How does a binder hold a surface that is both greasy and acidic? Hydrophobic side chains favor burial, while the carboxylates beside them are costly to take out of water unless they find polar partners. That is the problem a nanobody faces on a putative nucleotidyltransferase from Cytophagales. The structures and outcomes here are computed, and none has been checked by experiment.

Target: MMYGLAPADLEAITAVLRLFPEVEEALLFGSRAMGNYGPGSEIDLAIKGAALTFDQYLTLLVKLEELDGLHTIDAVHYETIKNADLRDRIRRVGVRIYSQPEKIKPHL

Starting nanobody: DVQLQASGGGSVQAGGSLRLSCVASQNINDYFLLGWYRQVPGSQRERVALIAGDIIRYAGSVEGRFTISRDNAKNSIYLQMNNLKPEDSAVYYCRANRGGSYWGQGTQVTVSS

Predicted starting complex, target first:
Amino acid sequence: MMYGLAPADLEAITAVLRLFPEVEEALLFGSRAMGNYGPGSEIDLAIKGAALTFDQYLTLLVKLEELDGLHTIDAVHYETIKNADLRDRIRRVGVRIYSQPEKIKPHL
Amino acid sequence: DVQLQASGGGSVQAGGSLRLSCVASQNINDYFLLGWYRQVPGSQRERVALIAGDIIRYAGSVEGRFTISRDNAKNSIYLQMNNLKPEDSAVYYCRANRGGSYWGQGTQVTVSS
Repeated sequence: MMYGLAPADLEAITAVLRLFPEVEEALLFGSRAMGNYGPGSEIDLAIKGAALTFDQYLTLLVKLEELDGLHTIDAVHYETIKNADLRDRIRRVGVRIYSQPEKIKPHL
Repeated sequence: DVQLQASGGGSVQAGGSLRLSCVASQNINDYFLLGWYRQVPGSQRERVALIAGDIIRYAGSVEGRFTISRDNAKNSIYLQMNNLKPEDSAVYYCRANRGGSYWGQGTQVTVSS
């Protein structure tokens, strides 16, 4: 278990995120990222992607909520956060759980 | 901060109906996702119904029996629960999401056979 999440749970979340090419990264934050979660703790995600539209974000929220067997997911669109304290907390404690597949360059 | 107050719970016999209400302290049009969740002690919180924009979804166990709705004039969301079963007994929580999640304090529903 990583951050109180089974590998299958992380896989299910990332499978949804992959449906949206506009999502560049996702960060886990809140109690799970800090290690002070309880059995009923929700999953707090920061979704990074400047090109993600509001309608795409709503569709993403619904798909995440439809995942069976998971805790409640609270996903925020990072680039639209107006609360500076929340943005700063995500930067300080956020743990990256997803990124766009990167092209691997040979290092010669 | 947003405050949510849930009410309308109670005791009812199987086959009965209840209507839950959740009043928000701010305009509910400002929220991206509104929903109802339930929890039995010792279990994880279960999603029951949600509204996100024009999208409405239900848990399979309640589909056809429960209806989520909103009343923007009263800053409220509702859960109409028909044909209640003993397995619907739980504390019901409302949730509102706007760049962060806000939870009501819960209202108990008890369905006796």

Numbering runs sequentially along each chain, without an antibody scheme. Every substitution is in the nanobody, and each mutant is compared with the working design, the best so far.

What does L33Y do in CDR1? Prediction: computed binding goes down. The original leucine packs against target L61, and with tyrosine there is no reliable pose. The larger, more polar ring may suit this spot less well.

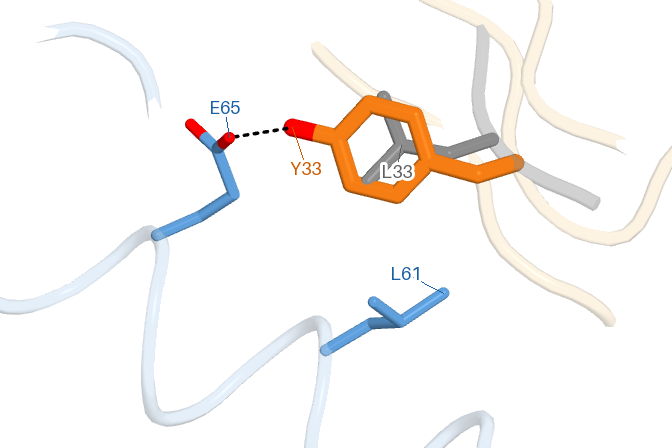
L33Y near target L61 and E65, with the old side chain gray, the new one orange and target residues blue. These views use one predicted model apiece and draw its polar contacts as dashes; the text counts only contacts that most of the models share.

How about A52V in CDR2? Prediction: the mutant ranks lower. Alanine only grazes target V62, and valine leaves the docking uncertain. A light contact need not mean there is room for a branched side chain.

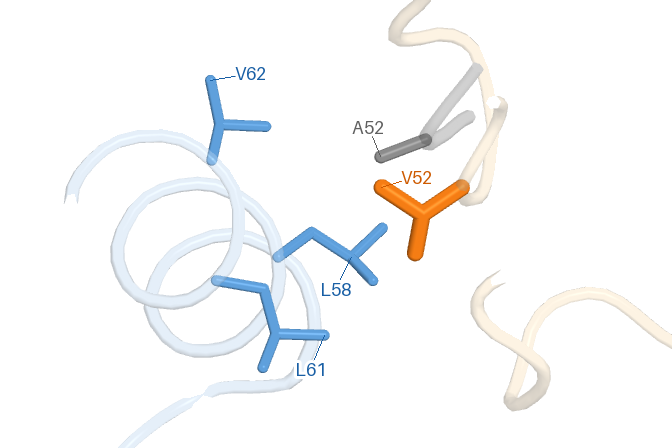
A52V near target L58, L61 and V62.

What happens with R57Y, also in CDR2? Prediction: a weaker binder is expected. The arginine forms a salt bridge with target E66. Tyrosine cannot supply that positive charge, which may be why the complex is no longer well defined.

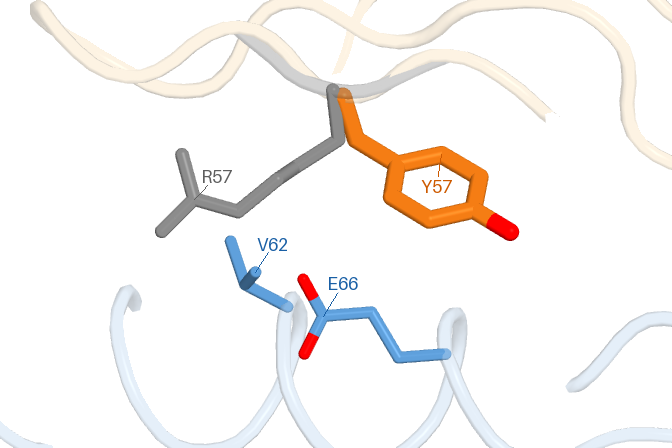
R57Y, laid onto the earlier design's pose, near target V62 and E66.

What if L33F, I55W and S101D come together, one in each CDR? Prediction: the modelled interface deteriorates sharply. Aromatics replace the side chains touching target L61 and V62, and an acid appears where the binder's backbone hydrogen-bonds to target D74. Crowding or repulsion could explain the lack of a dependable pose, but the effects cannot be separated.

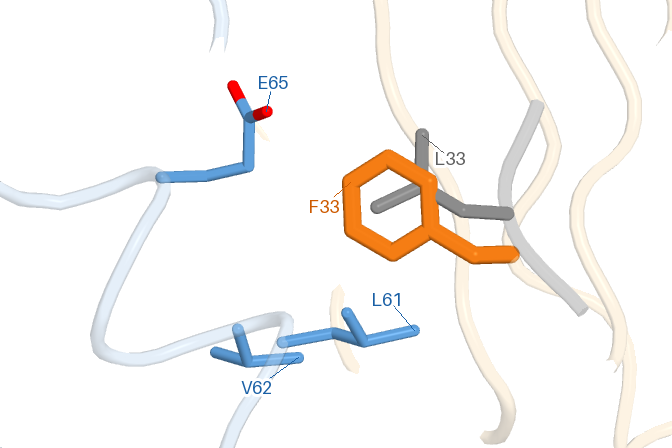
L33F near target L61, V62 and E65.

How does L33K fare? Prediction: it is far inferior by the score. Lysine might seem a match for nearby target E65, yet no convincing complex forms. Putting a charge against target L61 is probably costly.

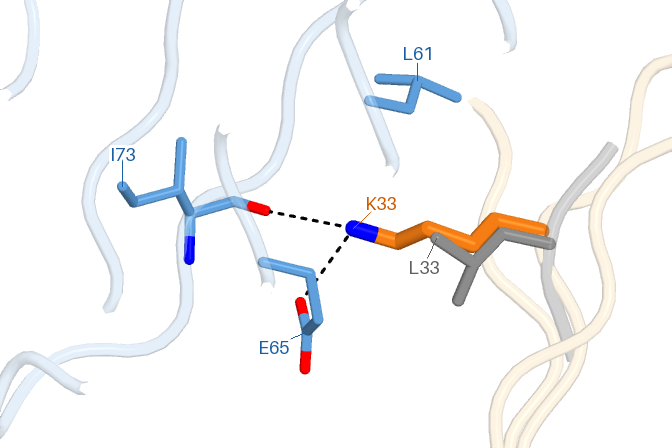
L33K near target L61, E65 and I73.

What comes of R57G? Prediction: computed binding falls. Glycine removes the side chain that pairs with target E66, and the pose becomes uncertain. A large and a tiny replacement both do worse, pointing to the lost salt bridge as the likely cause.

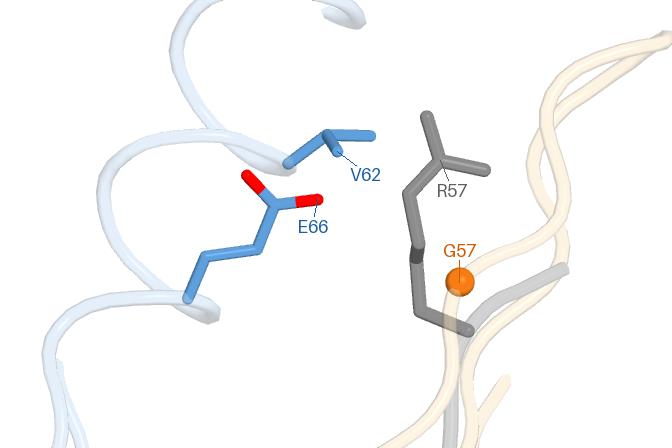
R57G near target V62 and E66.

What about I55R in CDR2, with G99V and G100L in CDR3? Prediction: the ranking holds about level. The arginine keeps isoleucine's contact with target V62 and adds a salt bridge to target D55 and a hydrogen bond to target T59. The valine packs on target V76, while the leucine finds no steady partner. Meanwhile binder F32 loses target F54 and Y57, and binder Y31 picks up F54. Gains and losses may cancel, and the working design stays.

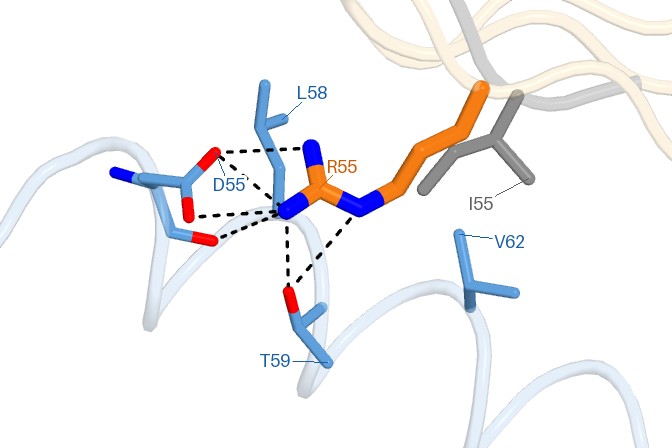
I55R near target D55, L58, T59 and V62.

What is the effect of N97V in CDR3? Prediction: computed binding hardly moves. Asparagine's hydrogen bond to target D74 disappears, and valine makes no lasting contact in its place. That bond seems to contribute little overall. The substitution is not kept.

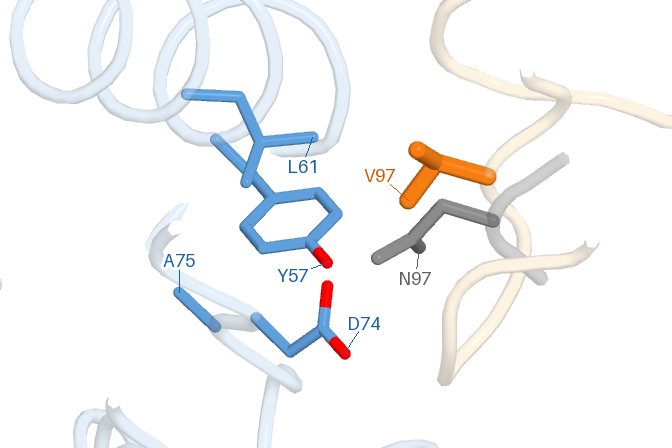
N97V near target Y57, L61, D74 and A75.

And F32V in CDR1? Prediction: the mutant ranks about the same. Like phenylalanine, valine lies against target F54 and Y57, and it also touches target L61. An aromatic ring appears unnecessary here, but with no gain the working design is unchanged.

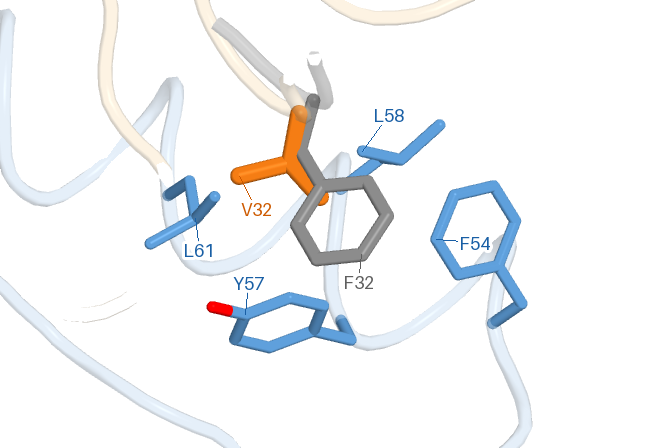
F32V near target F54, Y57, L58 and L61.

How do F32Y, I55L and the CDR3 substitution R95H do together? Prediction: a much weaker binder is expected. The first two are conservative changes facing the target's hydrophobic patch. The third removes an arginine that pairs with target E65, rests on T72 and hydrogen-bonds to the I73 backbone. Shorter, mostly neutral histidine is the natural suspect for the unreliable pose, though it is not tested alone.

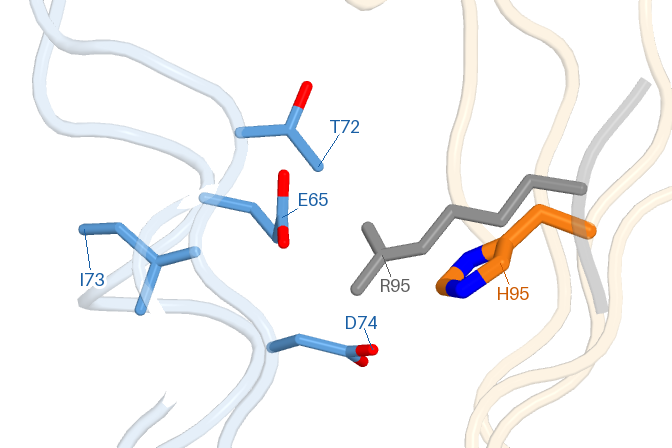
R95H near target E65, T72, I73 and D74.

Where does L33E land? Prediction: it ranks far lower. A carboxylate replaces the leucine against target L61, close to the like charge of target E65, and the docking becomes doubtful. Both charges do badly here, suggesting a preference for a nonpolar side chain.

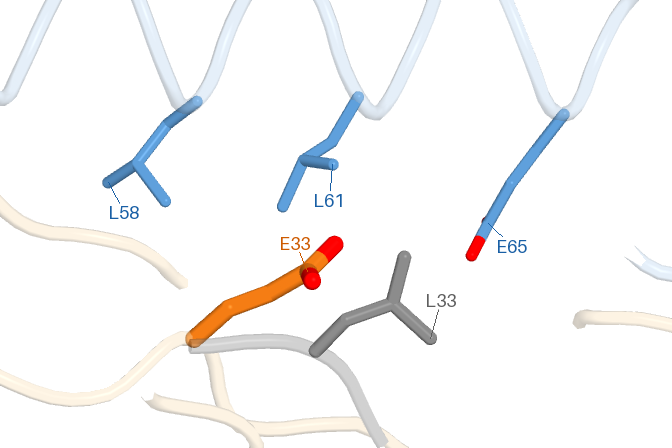
L33E near target L58, L61 and E65.

What does N97M bring? Prediction: the modelled interface improves. Methionine trades the hydrogen bond to target D74 for packing against both L61 and D74, and binder I55 gains contact with target L58. A long, flexible side chain apparently reaches hydrophobic surface that valine does not. N97M joins the working design.

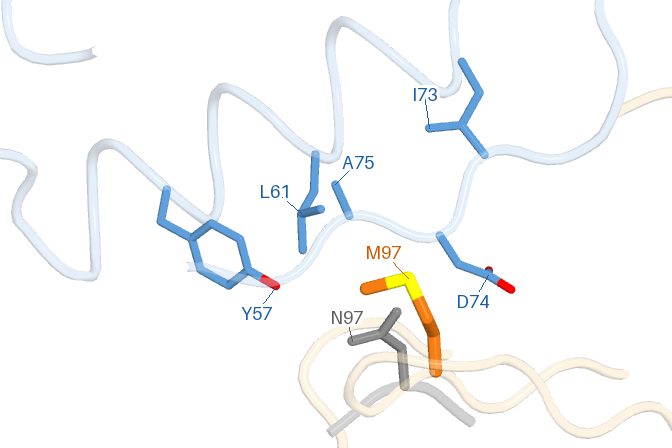
N97M near target Y57, L61, I73, D74 and A75.

What follows from G100Q in CDR3? Prediction: computed binding goes up. Glutamine, like glycine, only brushes target D74, and binder M97 loses its packing on that residue, so the contacts do not explain the gain. G100Q is carried forward.

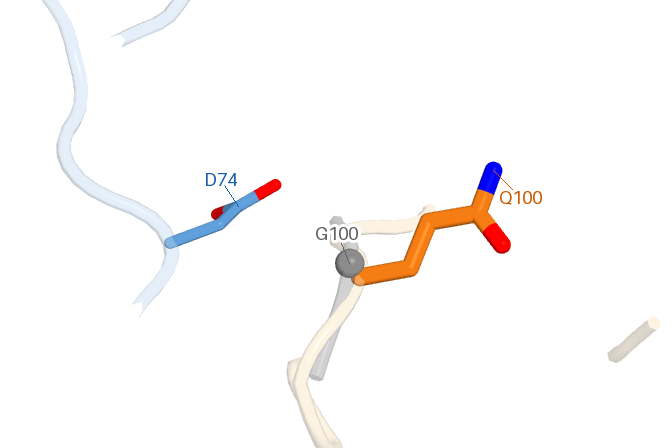
G100Q near target D74.

What if L33Y is combined with R57N and G99A? Prediction: computed binding drops steeply. In this mutant the tyrosine packs on target L61 and E65 and hydrogen-bonds to E65, where leucine by now touches both only lightly. Asparagine reduces the salt bridge with target E66 to a hydrogen bond, and alanine skims target V76 and L86 in place of glycine's light contacts along D74 to V76. The loss fits earlier results at binder positions 33 and 57, and shows that new contacts need not mean a better design.

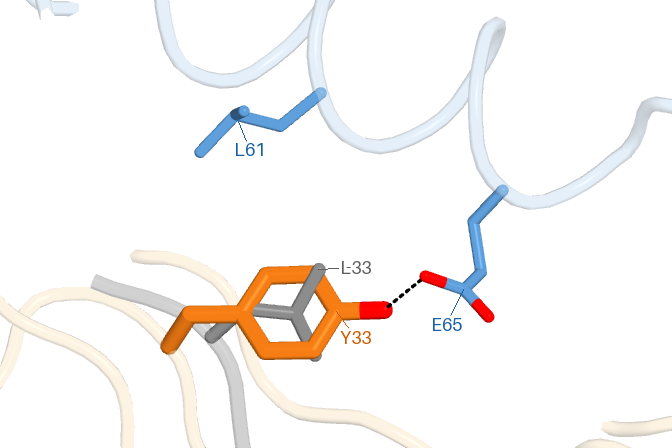
L33Y near target L61 and E65.

How do N29S and F32D in CDR1 fare with L50I in CDR2? Prediction: the mutant is expected to be a stronger binder. Binder position 29 has no steady contact before or after. Aspartate only skirts the target F54 and Y57 that phenylalanine packed against, and isoleucine keeps leucine's contacts with target V62 and E65.

Elsewhere, binder R47 gains a salt bridge with target D68, binder I55 reaches target T59 and binder M97 regains target D74, while binder W103 leaves target T72. The nanobody may be settling differently, but no single substitution can take the credit. All three enter the working design.

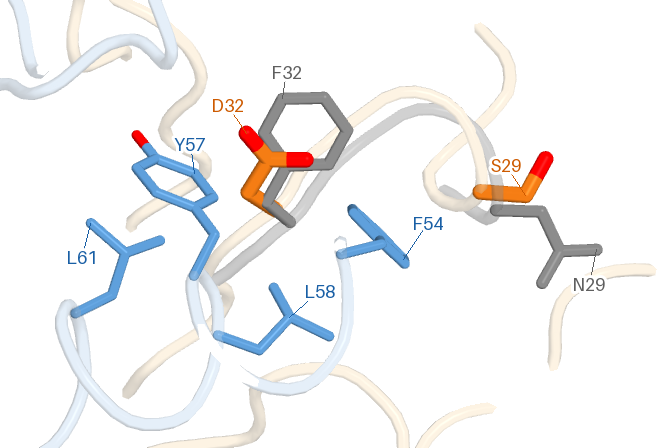
F32D and N29S, with target F54, Y57, L58 and L61.

What happens with I50K, R95S and S101Y? Prediction: the result is far inferior by the score. Lysine puts a charge where isoleucine meets target V62. Binder R95, now bridging target E65 and D74, shrinks to serine, and tyrosine replaces the small side chain hydrogen-bonded to target D74. Any of these could account for the absence of a credible pose.

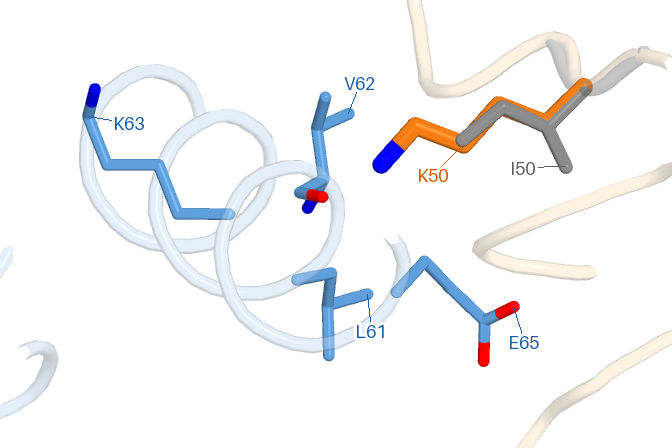
I50K, laid onto the earlier design's pose, near target L61, V62, K63 and E65.

What about A52P, R95F and S101T? Prediction: the modelled interface deteriorates badly. Proline constrains CDR2 where alanine now packs on target L58, and phenylalanine cannot form arginine's salt bridges, although threonine retains a hydroxyl that might serve target D74. The docking is again unreliable. Every mutant lacking binder R95 fares very poorly, but each also carries other changes.

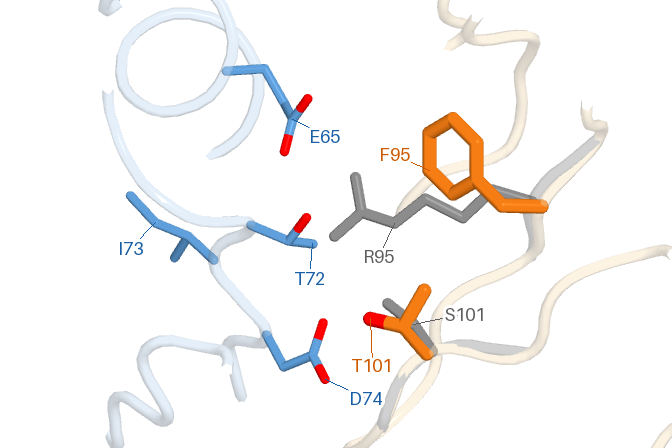
R95F and S101T, laid onto the earlier design's pose, near target E65, T72, I73 and D74.

The best design overall carries N29S, F32D, L50I, N97M and G100Q. It ranks far above the start, and its predicted interface is modelled with confidence.

Final nanobody: DVQLQASGGGSVQAGGSLRLSCVASQNISDYDLLGWYRQVPGSQRERVAIIAGDIIRYAGSVEGRFTISRDNAKNSIYLQMNNLKPEDSAVYYCRAMRGQSYWGQGTQVTVSS

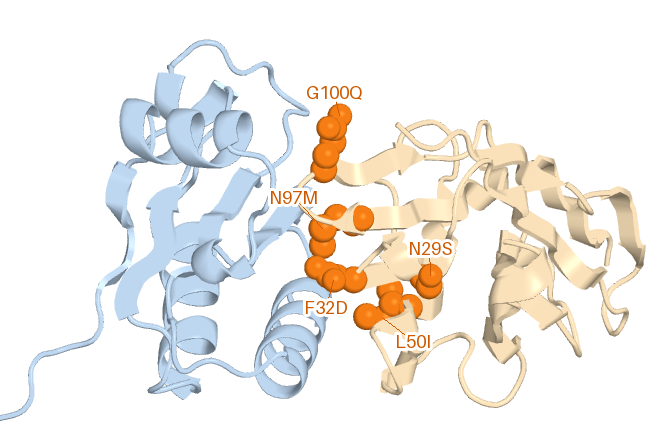
The final complex, with the target pale blue, the binder pale orange and side chains that differ from the start as orange spheres.

For this target, the predictions favor a binder that meets the acidic residues with arginines and hydrogen-bond donors. Binder R57 pairs with target E66, R95 with target E65 and D74, and framework R47 with target D68. Binder Y37 and S101 add hydrogen bonds to target E65 and D74, respectively. Of these positions, only 57 is tested by single substitutions.

Against the target's helical patch of L58, L61 and V62, the predictions favor nonaromatic, hydrophobic side chains: leucine at binder position 33, isoleucine at 50 and 55, a small alanine at 52 and a far-reaching methionine at 97. Glutamine is preferred to glycine at binder position 100 for unclear reasons, and position 32 can do without a ring. The changes to avoid are a charge or an aromatic ring at 33, extra bulk at 52, and loss of the arginine at 57 or, probably, at 95.